# An antibody Fv against a bacterial alanine–tRNA ligase

A lysine, set between a run of glycines and a proline, marked a loop on the target, a bacterial alanine–tRNA ligase. An antibody Fv directed at this site was mutated step by step, with each variant compared against the best design so far, the baseline. All structures and binding outcomes were computational estimates, and none was measured.

Target sequence: MAQNLRQLLNVPVEKVTETVEKLLDEKRGLEKEIQEMRKQNAGANAGSLLEEAELIGDVHVLARQVEVQSMDEFRSMADSLRKQLNNGVAWLSAEIDGKSSLLCVVSDPLLERGLKAGELVNAVASLAEGKGGGKPHMAQAGIKAPQLLPQALNQAPDLLRQKLGL

Starting Fv: VH: EVQLVESGGGLVQPGGSLRLSCAASGFTFSKFFMSWVRQAPGKGLEWVSLIYRSGAGTYYADSVKGRFTISRDNSKNTLYLQMNSLRAEDTAVYYCARVALYYTEDDPPVWGQGTLVTVSS VL: DIQMTQSPSSLSASVGDRVTITCQASQDIFFFLNWYQQKPGKAPKLLIYDATRLLTGVPSRFSGSGSGTDFTFTISSLQPEDIATYYCQQEFNDLWTFGQGTKVEIK

This is the structural model for those sequences.
């Protein structure tokens, strides 16, 4: 009833609609702020992962499972990590809404040396019954056997070593 | 200002050849993937070809594979499309496009204004 | 090749209406999809990349959603300057393809 809303909102009945619209707009704005903060946290978490990268030849390599709440957060973390590696490859896995996904990112200098994220993501994903594709610098794979994914990630540095002929 | 200017279009008979050029200015050409996209009169967009920054990777739509060759000269800031064995269905406006891996305020996607190729007897 | 199928091929709507265009890929392309706008006599302009990300400078009435094989482009409140043909385009591999296009007109 409009009278219950008037009392709850502490406004005259004729202002109830305006007040509800204002609250909905404020709620929407706060939701955007929360999502932006999560994206920033993903960037900071990417910096911490960088410390775990190993060096194979002149290439920095990282293969880790990460905790993210959404695919947009996942992509943001991967983008940030790609930029921070400078000359590297990273595989990141995450479970979002019950589905396991794998991202692979390749820094710009390595693209010119013939590395492609799509081929690299599939090399690891195939070990967990997955397949994917994408852009040269970033690719995604779906994972059908997520229980095999930790072992597949552990093999990623050796798969890259073989690709580089080391 | 970032600019892409296509040239080399014109009227050609079926079976003929034509070379398109795309002159780039206002940005570091060698940092970008480049593409050709065409649009037949009154029709939709059709991707034609893609070339990697160094020219090492080249890719073609099935409709042009074996007849068209994309290339670039990074010292001249120029993208090329060599078109051989032309057919009436190749009639289109050909656009040169700068492809960005990241879409930032400093490196937005850029398309040229196009050059018309007409293949007719 | 990955086929991209748009629906509808054309539509008419009034200023202020919500407009929805769909794009279906012949295989899973995850989020690797762009939306372009082309006004008559002009080169195409990128509006949305990676399915949902709005390019800087593009009005907030434009949005994209979806993943996998089914994607949606929305204009929340159609404006007169939005008369154009809209295309989806996949970037899942180096053999890019466009949808057939959707022509948007004002009633």
């Amino acid at each position: 009833m409009a009278q219950n809303l008037r009392q709850l909102l502490n406004v005259p009945v004729e202002k109830v609609t305006e007040t509800v619209e204002k609250l909905l707009d404020e709620k929407r704005g706060l939701e955007k702020e929360i999502q932006e903060m999560r994206k920033q946290n993903a960037g900071a978490n990417a910096g911490s992962l960088l410390e775990e990268a190993e060096l194979i030849g002149d290439v920095h390599v990282l293969a880790r499972q990460v905790e993210v709440q959404s695919m947009d957060e996942f992509r943001s973390m991967a983008d940030s990590l790609r930029k921070q590696l400078n000359n590297g490859v990273a595989w990141l896995s995450a479970e979002i809404d019950g589905k396991s996904s794998l991202l692979c990112v390749v820094s710009d200098p390595l693209l010119e040396r013939g590395l492609k994220a799509g081929e690299l993501v599939n090399a690891v994903a195939s070990l967990a019954e997955g397949k994917g594709g994408g852009k040269p610098h970033m690719a995604q794979a779906g994972i059908k056997a997520p229980q095999l994914l930790p072992q597949a990630l552990n093999q990623a540095p050796d798969l890259l070593r073989q690709k580089l002929g080391l | 200002e970032v600019q892409l200017v296509e040239s080399g279009g014109g009227l050609v008979q079926p079976g003929g050849s034509l070379r398109l050029s795309c002159a780039a200015s206002g940005f570091t050409f060698s940092k970008f993937f480049m593409s050709w996209v065409r649009q037949a009169p009154g029709k939709g967009l059709e991707w034609v070809s893609l070339i990697y920054r160094s020219g090492a990777g080249t890719y073609y739509a099935d409709s042009v594979k074996g007849r068209f060759t994309i290339s670039r000269d990074n010292s001249k800031n120029t993208l090329y499309l060599q078109m051989n064995s032309l057919r009436a269905e190749d009639t289109a406006v050909y656009y040169c496009a700068r492809v960005a891996l990241y879409y930032t305020e400093d490196d937005p996607p850029v398309w040229g204004q196009g050059t018309l190729v007409t293949v007719s007897s | 090749d990955i086929q991209m199928t748009q629906s509808p091929s054309s539509l008419s709507a009034s200023v202020g209406d919500r407009v929805t265009i769909t794009c279906q890929a012949s295989q899973d392309i995850f989020f690797f999809l762009n939306w372009y706008q082309q006004k008559p006599g002009k080169a195409p302009k990128l509006l949305i990349y990676d399915a949902t990300r709005l390019l800087t400078g593009v009005p907030s009435r434009f949005s994209g959603s979806g993943s996998g094989t089914d994607f949606t482009f929305t204009i929340s409140s159609l404006q007169p300057e939005d008369i154009a043909t809209y295309y989806c385009q996949q970037e899942f591999n180096d053999l890019w393809t466009f949808g057939q296009g959707t022509k948007v007109e004002i009633k």

Numbering runs sequentially along each chain. Antibody residues are marked heavy or light, and all others belong to the target.

## 1. Light F31Y and light R53K

Light Phe31 in CDR-L1 lay against Met71, Arg75 and Gln140, while light Arg53 in CDR-L2 formed salt bridges with Asp72 and Asp79. Together, F31Y and R53K were predicted to leave binding about unchanged, and the baseline stood. The tyrosine hydrogen-bonded to Gln140, but the lysine held neither salt bridge, so gains and losses may have cancelled.

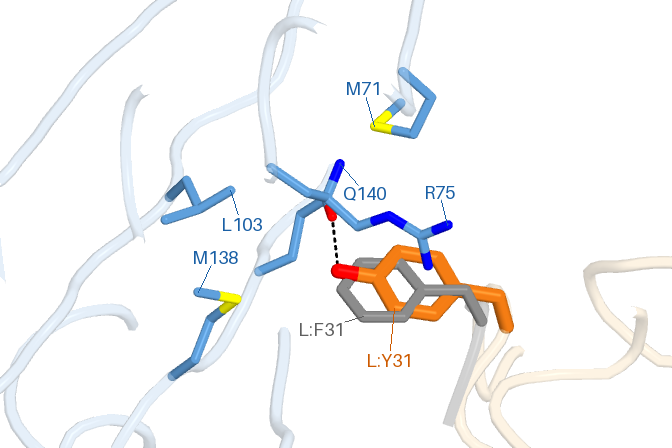
Light F31Y with Met71, Arg75 and Gln140, showing the old side chain in gray, the new one in orange and target residues in blue. Each close-up shows one of several predicted models, with close polar atoms joined by dashes; the text counts only contacts that most of the models share.

## 2. Heavy S54K

Heavy Ser54 in CDR-H2 made hydrogen bonds with Glu112, including a backbone bond. S54K was predicted to improve binding and entered the baseline. The lysine kept the backbone bond and lay along Glu112. A longer, positive side chain plausibly suited this acidic helix surface, although no salt bridge appeared.

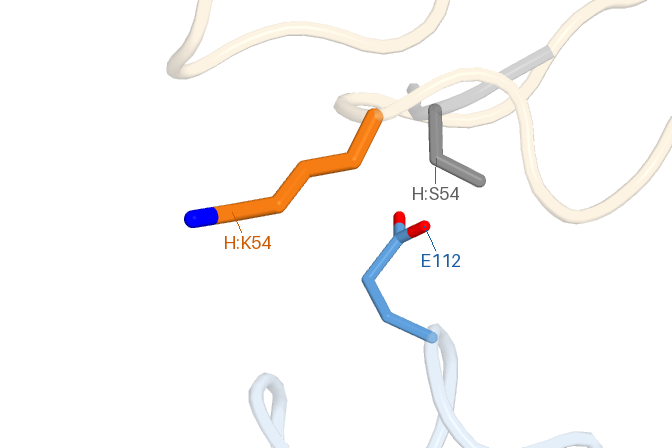
Heavy S54K with Glu112.

## 3. Heavy Y52F

In the new baseline, heavy Tyr52 of CDR-H2 rested against Leu111 and Glu112. The predicted effect of Y52F was negative, and it was discarded. Without the hydroxyl, the ring contacted Lys116 and Pro136 instead. The tyrosine had shown no hydrogen bond, so the contacts left the loss unexplained.

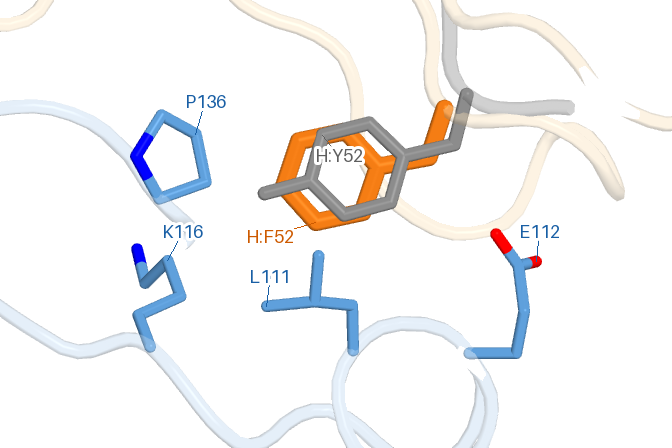
Heavy Y52F with Leu111, Glu112, Lys116 and Pro136.

## 4. Heavy F33W

Heavy Phe33 in CDR-H1 leaned on Pro136. F33W was predicted to impair binding, so phenylalanine stayed. The tryptophan still met Pro136 and also reached Leu111. Despite that added contact, the larger ring may have fitted the space less well.

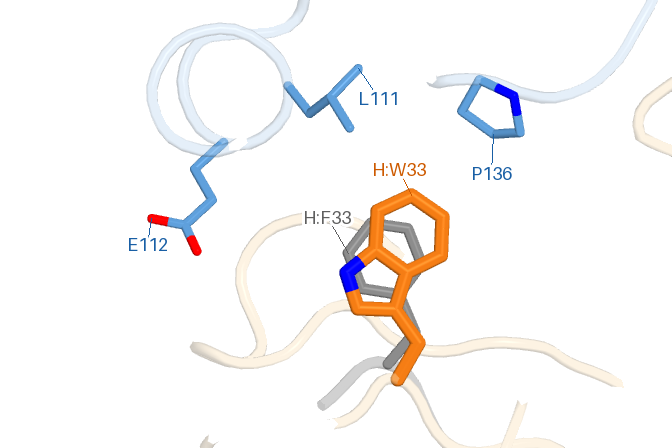
Heavy F33W with Leu111 and Pro136.

## 5. Light F30N

Light Phe30 in CDR-L1 covered Gly132, Gln140, Ala141 and Gly142. For N30's introduction by F30N, the predicted effect was strongly negative, and the mutation was dropped. The asparagine touched only Gln140, with a hydrogen bond. Glycine and alanine leave a strand's backbone exposed, and a small amide probably could not replace a flat ring on that surface.

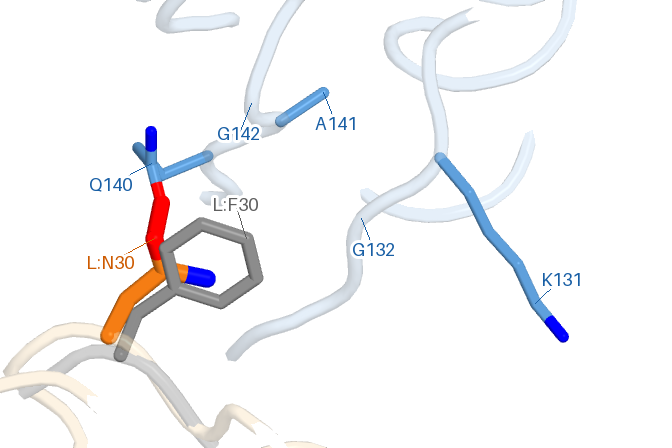
Light F30N with Gly132, Gln140, Ala141 and Gly142.

## 6. Heavy F33N and heavy L101I

Heavy Phe33 contacted Pro136, and heavy Leu101 in CDR-H3 lay against His137, with a backbone hydrogen bond to it. Combining F33N and L101I was predicted to impair binding, and neither was kept. The asparagine made no stable contact, and the isoleucine retained only the backbone bond. Lost packing around Pro136 and His137 was a likely cause, though the mutations' shares could not be separated.

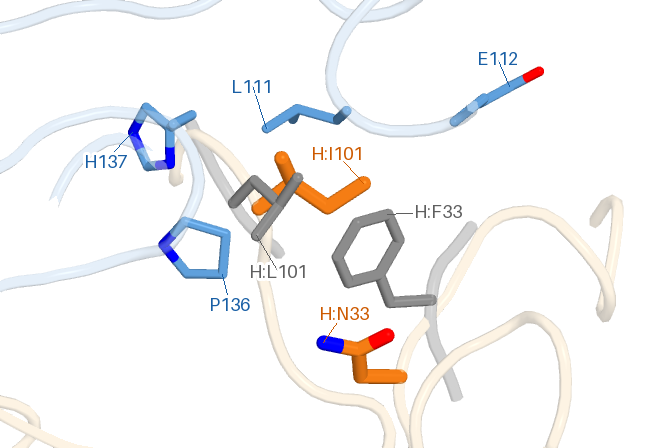
Heavy L101I and F33N with Pro136 and His137.

## 7. Light D94Y

Light Asp94 in CDR-L3 formed a salt bridge with Lys116. With D94Y the predicted effect was neutral, and aspartate remained. The tyrosine spread across Lys116, Lys135 and Pro136, so packing may have compensated for the lost charge pair.

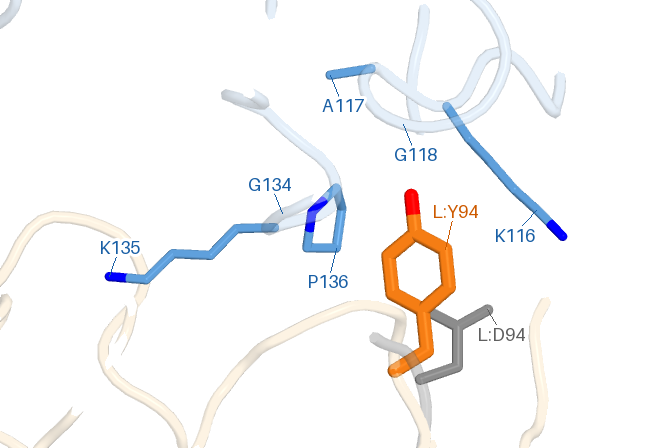
Light D94Y with Lys116, Lys135 and Pro136.

## 8. Heavy Y102E

Heavy Tyr102 in CDR-H3 hydrogen-bonded to Arg82 and Asp108 and lay against both, as well as His137. Y102E was predicted to improve binding and was carried forward. The glutamate formed a salt bridge with Arg82. Charge pairing apparently outweighed both the lost ring contacts and the like charge of nearby Asp79.

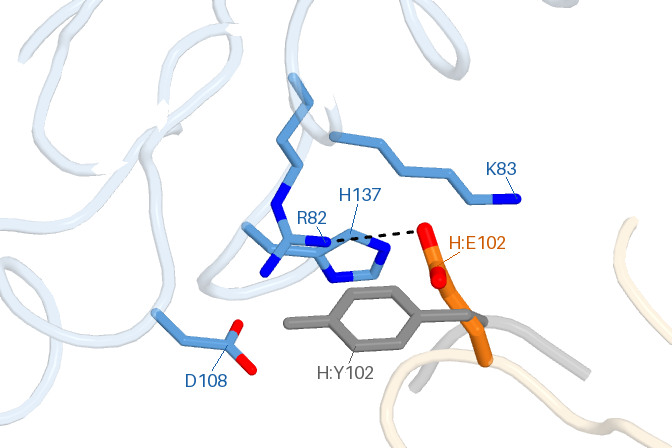
Heavy Y102E with Arg82, Asp108 and His137.

## 9. Heavy R53G and light F92W

Heavy Arg53 in CDR-H2 formed salt bridges with Asp108 and Glu112, while light Phe92 in CDR-L3 lay along Gly132, Gly133 and Gly134. The predicted effect of R53G with F92W was negative, and the baseline held. The glycine offered only a backbone hydrogen bond to Glu112. The tryptophan stayed on Gly132 and Gly133, with a backbone bond to Gly134. Removing the heavy-chain side chain may have been costly, but neither mutation was tested alone.

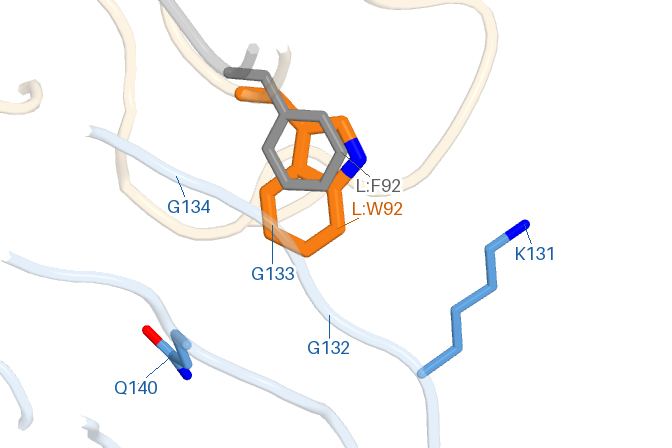
Light F92W with Gly132, Gly133 and Gly134.

## 10. Light F31W

Light Phe31 now sat against Arg75 and Met138. F31W was predicted to make little difference to binding and was not adopted. The tryptophan preserved those contacts and added a hydrogen bond to Gln140. As with tyrosine in step 1, the extra bond brought no evident benefit, suggesting that packing mattered more here.

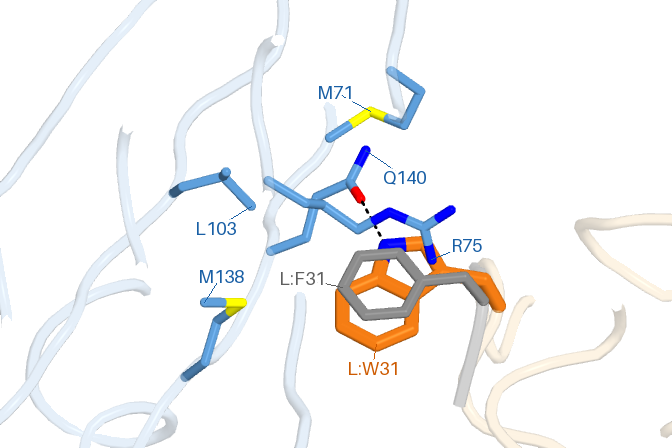
Light F31W with Arg75, Met138 and Gln140.

## 11. Heavy E102D and light T52N

Heavy Glu102 paired with Arg82 but lay close to Asp79, and light Thr52 in CDR-L2 only grazed Asp72 and Arg75. Together, E102D and T52N were predicted to improve binding, and both joined the baseline. The shorter aspartate paired with Lys83 and was no longer close to Asp79, while the asparagine hydrogen-bonded to Asp72. Reduced repulsion, the new bond or both could have accounted for the gain.

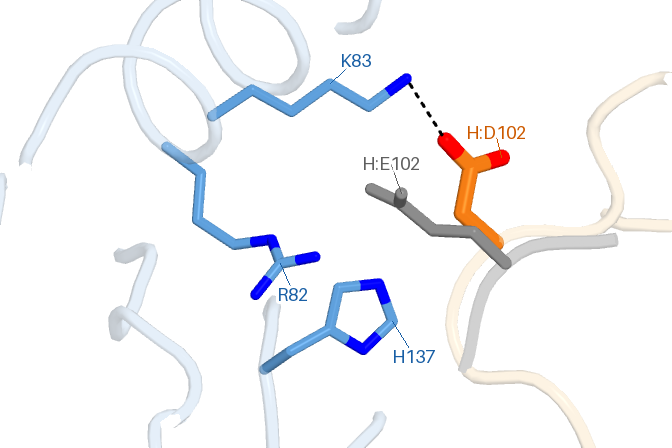
Heavy E102D with Arg82 and Lys83.

## 12. Heavy D102W

Heavy Asp102 held its salt bridge with Lys83. D102W was predicted to impair binding and was set aside. The tryptophan lay against Arg82 and Lys83 without pairing with their charges. Together with step 8, this suggested that the basic patch preferred an acid to an aromatic ring.

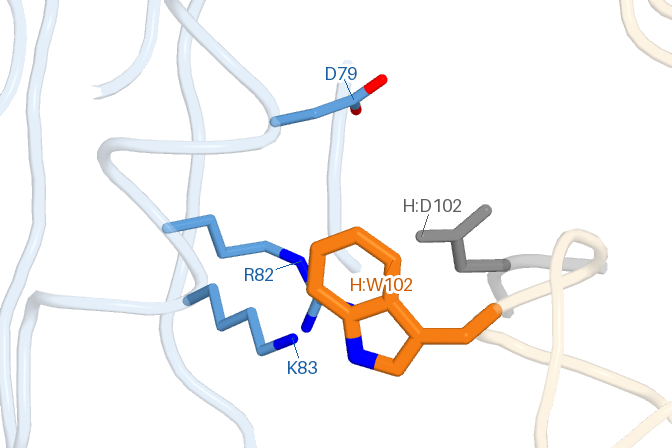
Heavy D102W with Asp79, Arg82 and Lys83.

## 13. Light D50E and light F92Q

Light Asp50 in CDR-L2 made a salt bridge with Lys135 and a backbone hydrogen bond with Arg75, and light Phe92 lined Gly132 through Gly134. The predicted effect of D50E with F92Q was negligible, leaving the baseline in place. The glutamate switched its salt bridge to Arg75 and approached Asp79. The glutamine touched Gly133 and hydrogen-bonded to the Gly134 backbone. The new polar contacts may have roughly offset those lost.

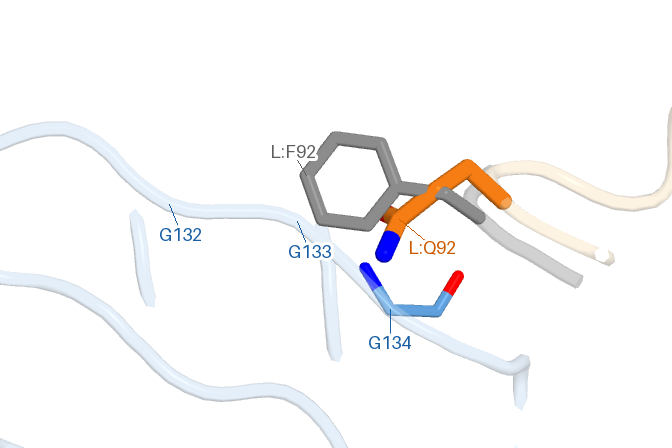
Light F92Q with Gly132, Gly133 and Gly134.

## 14. Heavy R53M and heavy Y103V

Heavy Arg53 paired with Asp108 and Glu112, whereas heavy Tyr103 in CDR-H3 had no consistent target contact. R53M with Y103V was predicted to leave binding much as it was, and neither was retained. The methionine lay against both acids, with a backbone hydrogen bond to Glu112, and the valine remained unengaged. Set beside the glycine of step 9, this hinted that side-chain length mattered more than charge at heavy 53, though both steps included a second mutation.

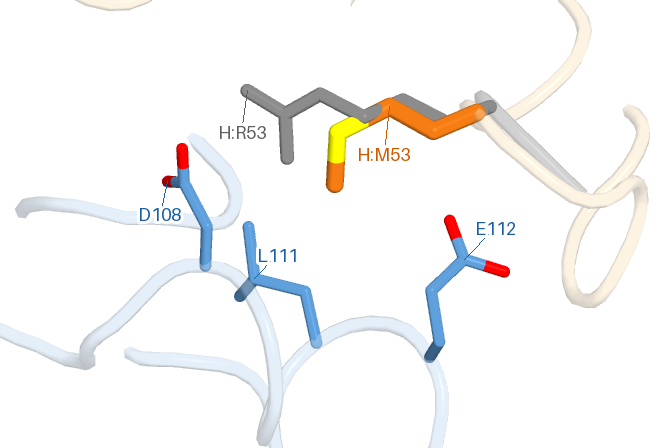
Heavy R53M with Asp108 and Glu112.

## 15. Heavy Y52T and heavy Y103D

Heavy Tyr52 now rested on Pro136, and heavy Tyr103 still lacked a stable partner. For Y52T with Y103D, the predicted effect was negative, and both were rejected. The threonine lost steady contact with the target. The aspartate paired with Lys83, while heavy Asp102 turned to Arg82 and came close to Asp108. Light Phe92 and Asn93 also lost their contacts with Gly134. Either mutation could have been responsible, although step 3 had also favored tyrosine at heavy 52.

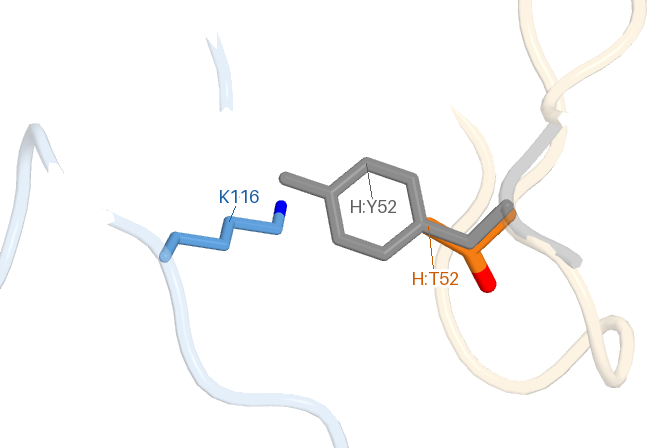
Heavy Y52T with Lys116, with the old binder laid onto the new pose.

## The final design

The best design overall came from step 11 and differed from the start by heavy S54K, heavy Y102D and light T52N. It was predicted to improve binding greatly over the starting Fv, and its interface was modelled with confidence.

Final Fv: VH: EVQLVESGGGLVQPGGSLRLSCAASGFTFSKFFMSWVRQAPGKGLEWVSLIYRKGAGTYYADSVKGRFTISRDNSKNTLYLQMNSLRAEDTAVYYCARVALDYTEDDPPVWGQGTLVTVSS VL: DIQMTQSPSSLSASVGDRVTITCQASQDIFFFLNWYQQKPGKAPKLLIYDANRLLTGVPSRFSGSGSGTDFTFTISSLQPEDIATYYCQQEFNDLWTFGQGTKVEIK

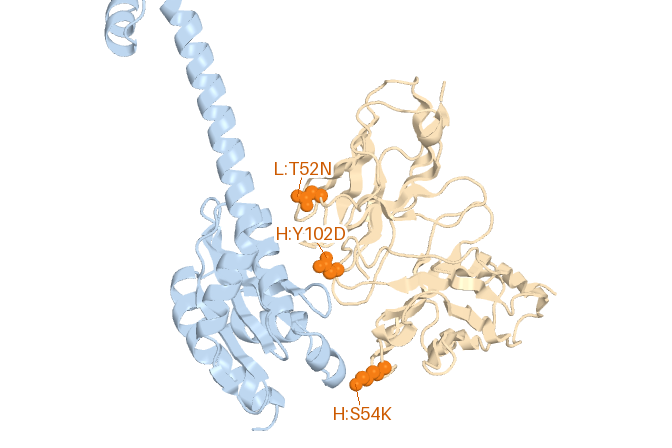
The whole final complex, with the target in pale blue, the binder in pale orange and the side chains that differ from the start as orange spheres.

## What the predictions favored

On the target's loop and strands, the predictions favored aromatic cover, most clearly light Phe30 over Gly132, Gln140 and Ala141. Heavy Phe33 and Tyr52 met Pro136, and no tested replacement matched them, while heavy Leu101 lay against His137. Light 31 tolerated other aromatic rings. Light Phe32, Glu91 and Asn93 also engaged the loop around Gly134 and Lys135, but were never varied.

On the helices, the predictions favored matching the local charge: an acid at heavy 102 facing Arg82 or Lys83, and lysine at heavy 54 beside Glu112. A long side chain appeared useful at heavy 53, and light Asn52 supplied a hydrogen bond to Asp72, though neither effect was isolated.

The changes to avoid were a small polar residue at light 30, a larger ring at heavy 33, loss of the hydroxyl at heavy 52 and an aromatic at heavy 102. An added hydrogen bond or salt bridge did not reliably improve predicted binding, particularly when packing was lost along with it.